Student: The target is a TIGR04076 family protein from an unclassified Candidatus Bathyarchaeota archaeon, possibly just one domain of it. The binder is a nanobody, and both chains are numbered sequentially.

Target sequence: MKSYKLIGKIVKVEGECVARHHIGEEFDLTLYSEKADKFPRTPNVCGFLYNAIFPYLVALQFGGVFSWEKDKDKFLAGCPDNYKVVIEIRRVRT

Starting nanobody: DVQLQESGGGLVQAGGSLRLSCAASGSVRSLLVMGWWRQAPGKEREFVARIDILGNTELADSVKGRFTISIDSAENTLALQMNRLKPEDTAVYYCFAFGPGLYWGQGTQVTVSS

Backbone model:
């Protein structure tokens, strides 16, 4: 299985985010580090955003692809508050 | 849910132009990505173009320089401007949208005669 790091970047904030996210914030969203053989704790990211993107993190972490996208190593997702916060998730081979 | 309606397909001579539209209705505020795939008879679906809510676009190598993708955010209408059409562009063109569900249109036929 290929080893992946997942990096999230906040790319849009419409209005004010109650969790105080701002454009340009980056997070290590890696769910499993095969090298370290551990499940890292979650980064300091809004719990509602994290919950909403978690299924995509699982898919990306373990080699999945999204059949409607050409670039299989990037994915755009948003928070449950009408996608006022948008995060870009990049999958990087390690 | 989101409903997608394509229009603008048809028959055009090689070298001609055609503009496809895809109108999105329903829960459209959550849409993050819209785009086009196409399928010629007997072939697998092929990526054509996509645009995201940031305005970033991606086009397949086979259509770069000939096709342009855009969105009218006021009307939630995706457009694909197709110039210098070739017979190999003949296909059913499907609009798609993602956010968080995945939605597909019914398809519109584009036929390019030589």
């Amino acid at each position: 299985m290929k080893s992946y790091k997942l990096i999230g970047k906040i790319v849009k904030v419409e209005g004010e985010c109650v969790a105080r996210h701002h454009i340009g914030e980056e997070f290590d969203l890696t769910l499993y580090s095969e090298k370290a053989d551990k499940f890292p704790r979650t980064p300091n990211v809004c719990g509602f955003l994290y919950n909403a993107i978690f299924p995509y993190l699982v898919a990306l972490q373990f080699g999945g692809v999204f059949s409607w996208e050409k670039d299989k190593d990037k994915f755009l997702a948003g928070c449950p508050d009408n996608y006022k916060v948008v995060i870009e998730i990049r999958r990087v081979r390690t | 849910d989101v409903q997608l309606q394509e229009s603008g397909g048809g028959l055009v001579q090689a070298g001609g132009s055609l503009r496809l539209s895809c109108a999105a209705s329903g829960s459209v505020r959550s849409l993050l990505v819209m785009g086009w795939w196409r399928q010629a008879p007997g072939k697998e679906r092929e990526f054509v173009a996509r645009i995201d809510i940031l305005g970033n676009t991606e086009l397949a190598d086979s259509v770069k320089g000939r096709f342009t993708i855009s969105i009218d955010s006021a009307e939630n209408t995706l457009a694909l401007q197709m110039n210098r059409l070739k017979p190999e562009d003949t296909a059913v063109y499907y609009c798609f949208a993602f956010g968080p569900g995945l939605y597909w249109g019914q398809g519109t036929q584009v036929t390019v005669s030589s």

What is the site like?

Tutor: It combines a target loop carrying W68, E69 and K70 with strand residues such as V11, F75, L76 and V86, plus Y56 in a helix and Y83 in another loop. All three binder CDRs and some framework residues meet it. Every structure and binding verdict here is computed, not measured. Each mutant is compared with the baseline, the best design so far.

Student: True or false: the mutant with D52N and L102A is predicted to bind less tightly than the baseline.

Tutor: True. Binder D52 in CDR2 rests against target L76, and L102 in CDR3 against target W68. With a charge removed from one and most of the side chain from the other, the nanobody has no reliable placement. This pair alone cannot tell us which edit is responsible.

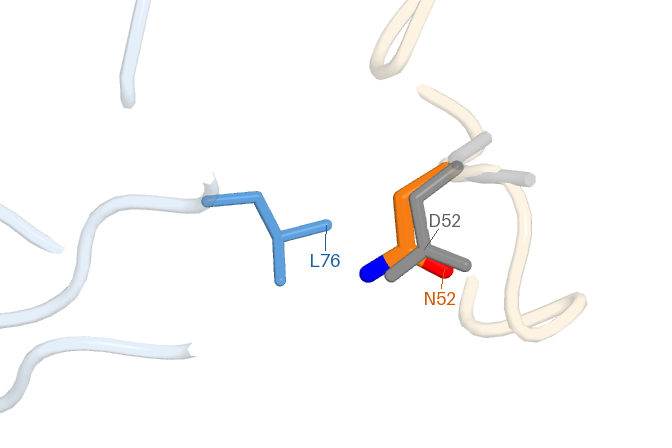
D52N beside target L76, with the old side chain gray, the new one orange and target residues blue. These views use one predicted model apiece and draw its polar contacts as dashes; the discussion ignores those that don't recur across predictions.

Student: Is V33D an improvement or a regression?

Tutor: A predicted regression. Binder V33 in CDR1 only grazes target E69, and the mutant yields no trustworthy pose. Aspartate might repel that glutamate, though valine could also matter to the nanobody's own shape.

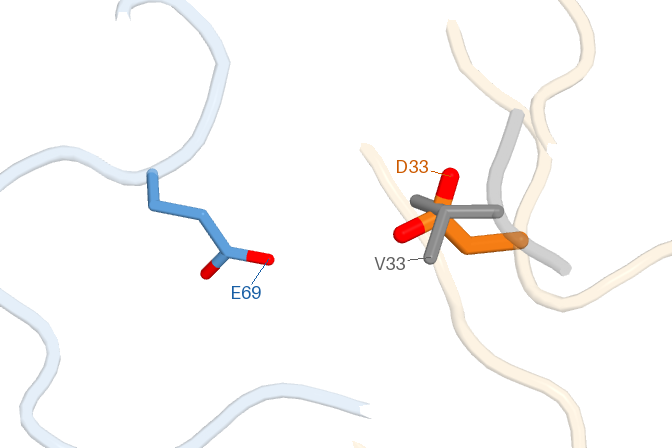
V33D near target E69.

Student: How does V33F affect recognition?

Tutor: Predicted recognition suffers. Phenylalanine replaces valine's light touch on target E69 with a large ring, and again the binding arrangement is uncertain. Since it carries no charge, repulsion cannot explain both results at this position.

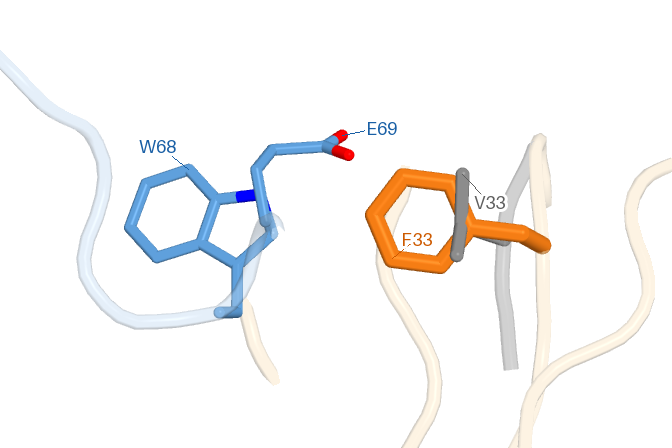
V33F with target W68 and E69.

Student: True or false: I53V with F96I loosens predicted binding.

Tutor: True. Binder I53 in CDR2 lies against target V86, and F96 in CDR3 against target W68. Both replacements are hydrophobic but smaller, and no dependable pose emerges. Lost nonpolar surface is a plausible cause, at either position or both.

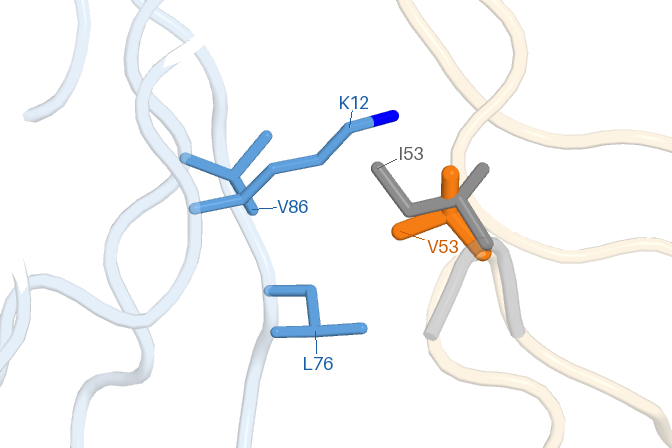
I53V with target K12, L76 and V86.

Student: Do L32G and R50S together help or hurt?

Tutor: They hurt predicted binding. Binder L32 in CDR1 nestles among target L76, A77, Y83 and V86, while R50 in CDR2 forms a salt bridge with target E69. Glycine cannot fill that hydrophobic patch and serine cannot supply the charge. Either loss might explain why the mutant cannot be placed with confidence.

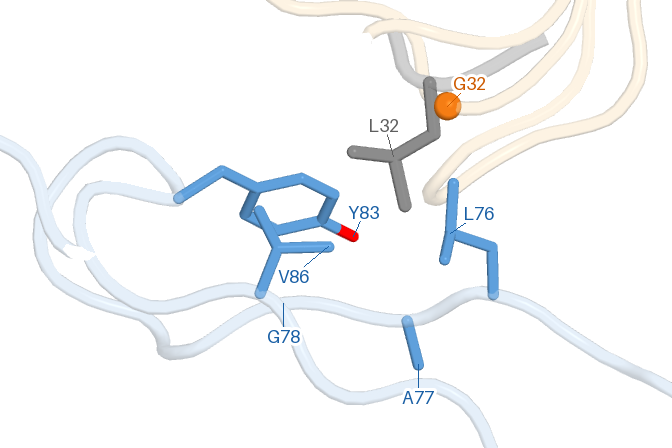
L32G, laid onto the earlier design's pose, with target L76, A77, G78, Y83 and V86.

Student: What does L102T do to recognition?

Tutor: It weakens it in the prediction. Threonine is shorter and more polar than the leucine lying against target W68, and the pose becomes unreliable. I infer that this tryptophan prefers a more hydrophobic neighbour.

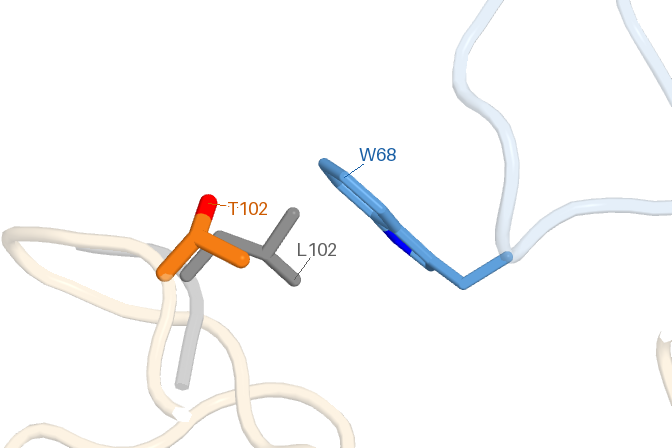
L102T beside target W68.

Student: True or false: V33N is expected to bind less tightly than the baseline.

Tutor: True. Neutral, polar asparagine also leaves the placement unresolved. Valine's faint contact with target E69 hardly explains why acid, ring and amide all fare worse. Perhaps its small, branched shape supports the binder's local structure.

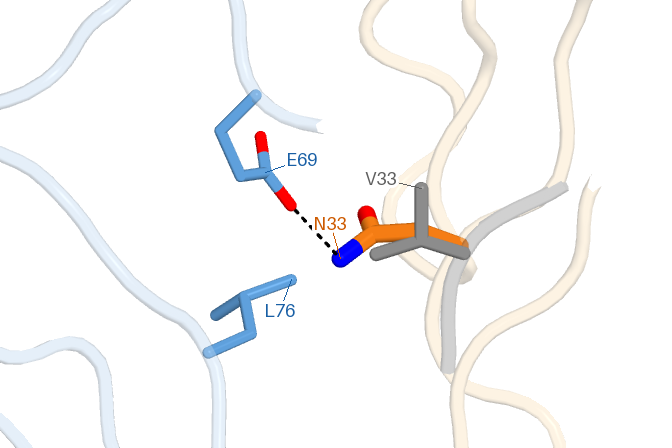
V33N with target E69 and L76.

Student: Is L102A alone a step forward or back?

Tutor: A step back in predicted binding, with no convincing pose. Alanine is nonpolar but probably too small to cover target W68 as leucine does. This edit could account for the earlier result with D52N, so the effect of D52N remains unknown.

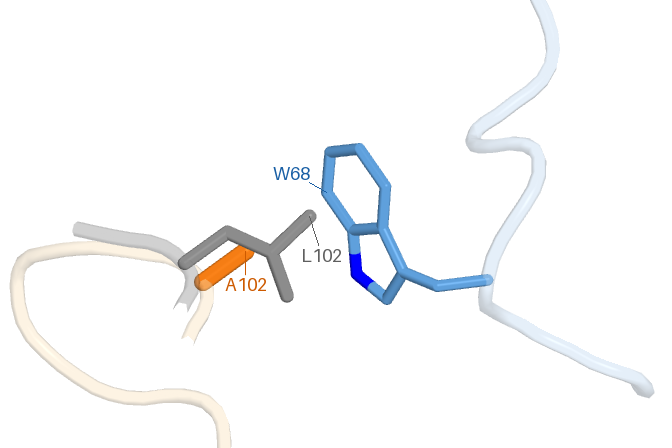
L102A beside target W68.

Student: Help me understand the effect of F98R, P100K and L102P, all in CDR3.

Tutor: Predicted recognition improves, and this mutant becomes the baseline. Binder F98 lay among target Y56, W68 and F75. R98 keeps W68 and F75, adds contact and a salt bridge with target E69, and hydrogen bonds to the backbone of target L76. Arginine suits such a spot because it can lie along aromatic rings while offering charge and hydrogen bond donors.

Binder P100 leaned on target Y83, whereas the K100 backbone hydrogen bonds to target Y56 and Y83. P102 still meets target W68, its ring apparently supplying enough nonpolar surface. Meanwhile, binder W37 loses its hydrogen bond to the W68 backbone, R50 keeps its salt bridge but no longer nestles against E69, and binder E58 eases off target K70. The gain belongs to the edits as a group.

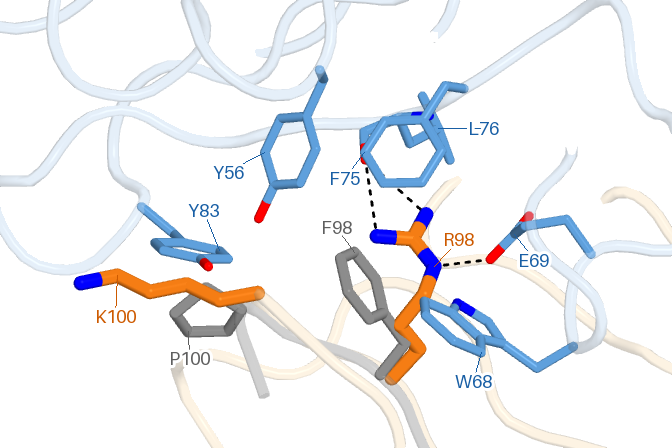
F98R and P100K with target Y56, W68, E69, F75, L76 and Y83.

Student: True or false: R98E, G99T and P102S together reduce predicted binding.

Tutor: True, and by a lot, leaving no credible pose. Glutamate puts a negative charge where binder R98 paired with target E69. Threonine adds bulk to G99, which just brushed target Y83, and serine removes the proline ring from beside target W68. Charge repulsion is a natural suspect, but it is not isolated.

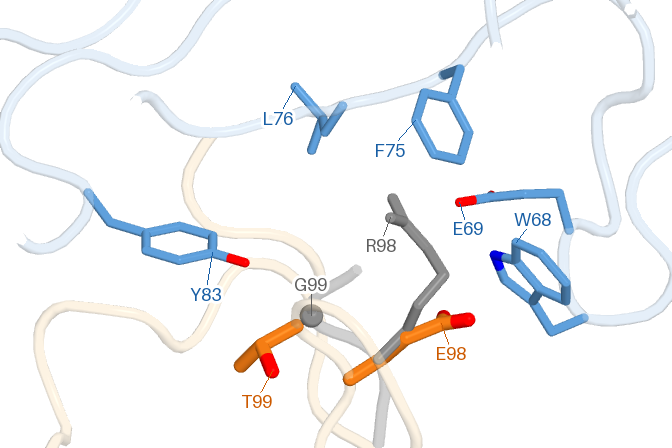
R98E and G99T with target W68, E69, F75, L76 and Y83.

Student: Is K100R an improvement or a regression?

Tutor: Neither; its predicted binding is on par, so the baseline keeps lysine. Both residues hydrogen bond to target Y56 and Y83 through their backbone, which may be why exchanging these similar side chains matters little.

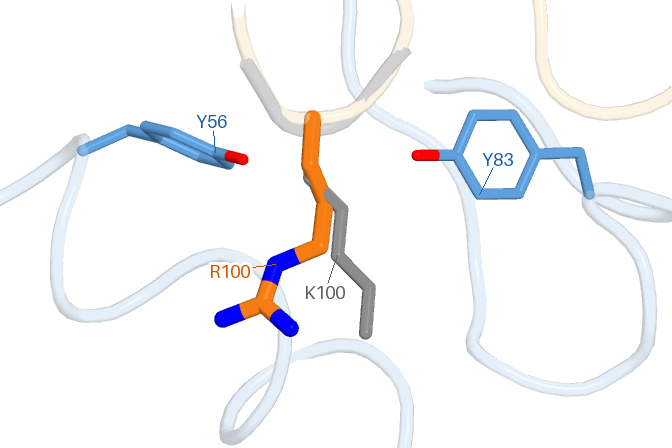
K100R with target Y56 and Y83.

Student: How do L54I and N56R in CDR2 affect recognition?

Tutor: It improves in the prediction, and both edits join the baseline. Binder L54 lay against target V11, and I54 reaches target K12 too. Binder N56 had no consistent partner, but the longer, positive R56 forms a salt bridge with target E88. The binder's K100 loses its backbone bond to target Y83. Either new contact could contribute to the gain.

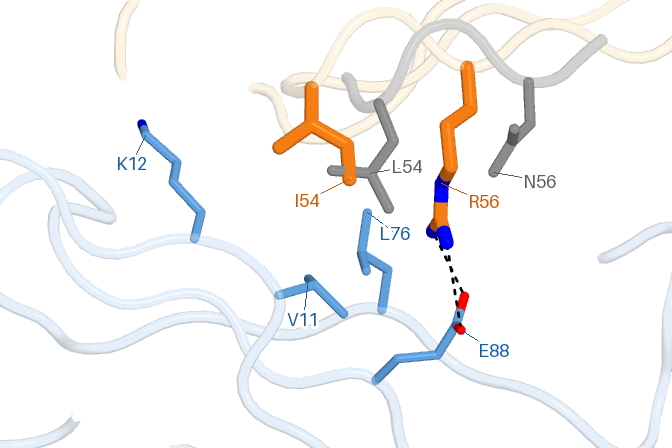
L54I and N56R with target V11, K12, L76 and E88.

Student: True or false: L31W is predicted to bind less tightly than the baseline.

Tutor: False; it is predicted to bind more tightly, and W31 is carried forward. Binder L31 in CDR1 only skims target Y83, and tryptophan makes no lasting target contact, so the contacts do not explain the gain. An effect on the loop's shape is only a guess.

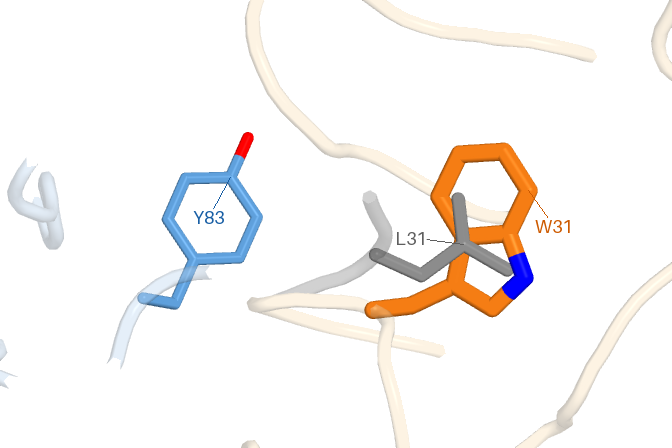
L31W near target Y83.

Student: Does I54D count as progress or a setback?

Tutor: A large predicted setback. Binder I54 fits against target V11 and K12, while aspartate retains just a trace of the V11 contact. Although lysine is positive, no salt bridge appears. Since both leucine and isoleucine sit well here, this patch seems to favor a hydrophobic side chain.

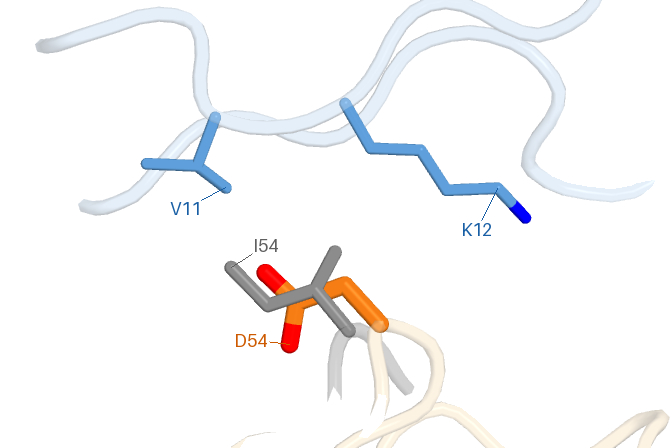
I54D with target V11 and K12.

Student: What happens to recognition with I53P and K100P?

Tutor: It falls sharply in the prediction. In the baseline, binder I53 lies against target Y83 and V86, but proline merely grazes target K12, L76 and V86. At binder position 100, the backbone bond to target Y56 gives way to faint contacts with Y56 and Y83. Binder R98 also loses target W68. Proline restricts the backbone and lacks an amide hydrogen, so either loop may be disturbed. P100 was in the starting design, though, so any penalty there may depend on its neighbours.

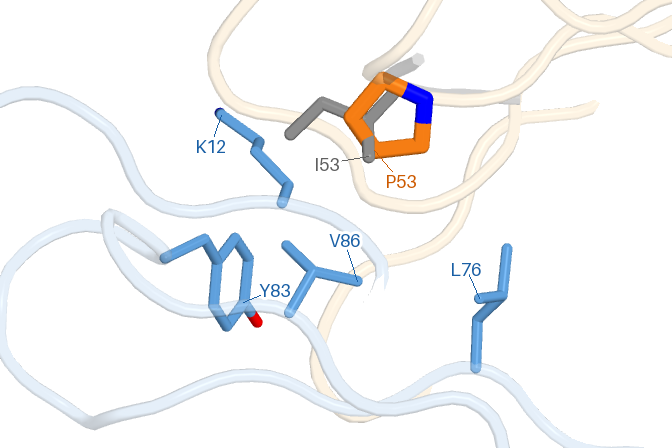
I53P with target K12, L76, Y83 and V86.

Student: True or false: R56L with R98Y is expected to bind less tightly.

Tutor: True, much less. Binder L56 has no stable contact to replace the salt bridge with target E88. Binder Y98 keeps target W68 and F75 and gains a hydrogen bond to target Y56, but gives up target E69 and the L76 backbone bond. The new bond apparently cannot make up for removing both arginines, though their shares are unknown.

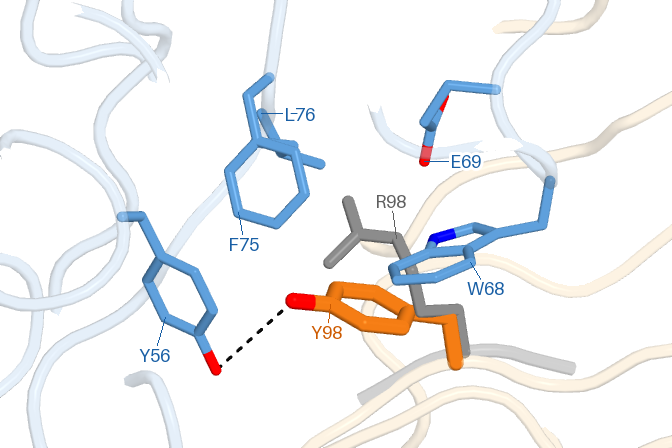
R98Y with target Y56, W68, E69, F75 and L76.

Student: Are L32F, R56Q and E58D together an improvement or a regression?

Tutor: A large predicted regression. Binder F32 keeps leucine's contacts with target L76, A77, Y83 and V86 and adds target G78. Neutral Q56 loses the salt bridge to target E88, while binder D58, like E58, hardly reaches target K70. Elsewhere, binder R50 loses its salt bridge to target E69, R98 sits less snugly against E69, and I53 leaves target Y83. The larger ring may shift the fit, but the missing E88 pairing could matter too.

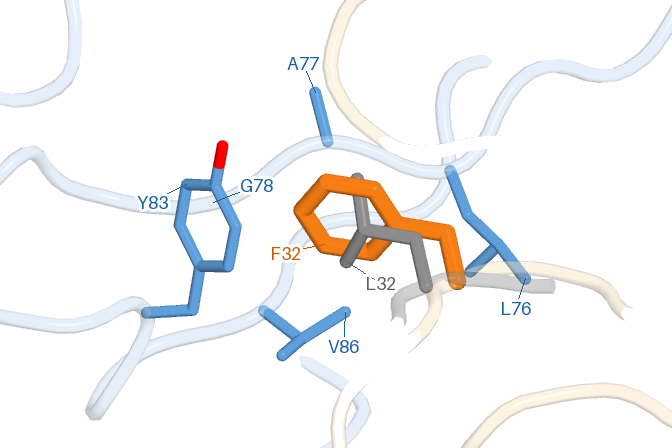
L32F with target L76, A77, G78, Y83 and V86.

Student: How is recognition affected by R56D and P102L?

Tutor: It suffers badly in the prediction. Binder D56 loses the salt bridge and brings a like charge near target E88. L102 meets target W68 as proline did, but binder F96 loses W68, R98 loses close packing with target E69, and the K100 backbone bond switches from target Y56 to Y83. Every mutant removing R56 fares far worse, which suggests it matters, although each carries other edits.

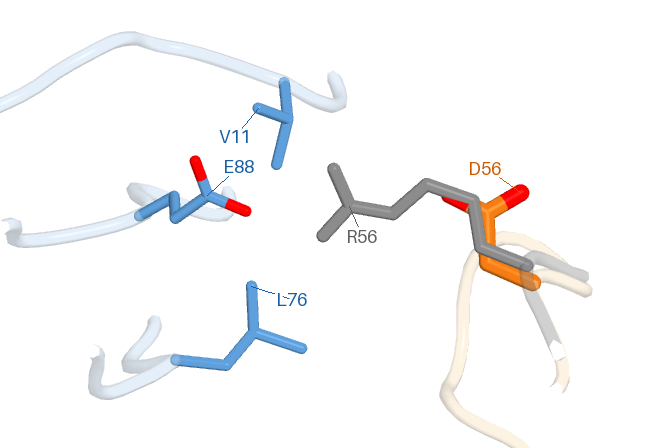
R56D with target V11, L76 and E88.

Student: True or false: L32F with E58G weakens predicted binding.

Tutor: True. Binder F32 again adds target G78, while glycine at 58 gives up a marginal contact with target K70. The same losses recur: the R50 salt bridge and R98 packing with target E69, and I53 against target Y83. That points toward the shared phenylalanine, though position 58 changes both times. The drop is smaller with R56 retained, consistent with its salt bridge helping.

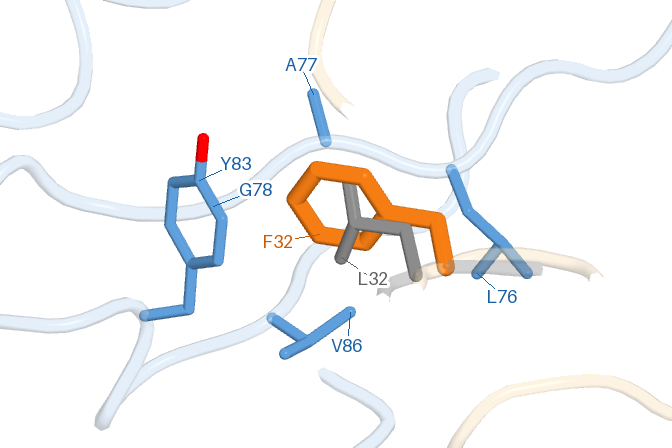
L32F with target L76, A77, G78, Y83 and V86.

Student: Which design comes out best overall?

Tutor: The one carrying L31W, L54I, N56R, F98R, P100K and L102P. Its predicted binding is far better than the starting nanobody's, with moderate confidence in the modelled interface.

Final nanobody: DVQLQESGGGLVQAGGSLRLSCAASGSVRSWLVMGWWRQAPGKEREFVARIDIIGRTELADSVKGRFTISIDSAENTLALQMNRLKPEDTAVYYCFARGKGPYWGQGTQVTVSS

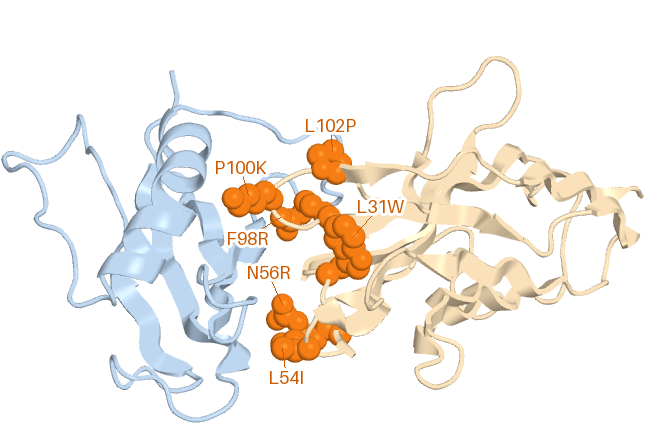
The whole final complex, with the target pale blue, the binder pale orange and side chains that differ from the start as orange spheres.

Student: So what does this target want from a binder?

Tutor: The predictions favor hydrophobic contacts supported by well-placed positive charges. Binder L32 and I53 cover the patch around target Y83 and V86, I54 meets target V11 and K12, and W37, F96 and P102 gather at target W68. Binder F47 and D52 rest against target K70 and L76, respectively. Arginines at binder positions 50 and 98 pair with target E69, and one at 56 with target E88. Lysine or arginine serves at binder position 100, where the backbone does the bonding. Valine at 33 and tryptophan at 31 are favored for reasons the contacts leave open.

The clearest things to avoid are aspartate at binder position 54, alanine or threonine at 102, and aspartate, asparagine or phenylalanine at 33. More tentatively, because those edits come in combinations, the predictions favor keeping the arginines, keeping proline out of 53 and 100, and neither shrinking nor enlarging L32.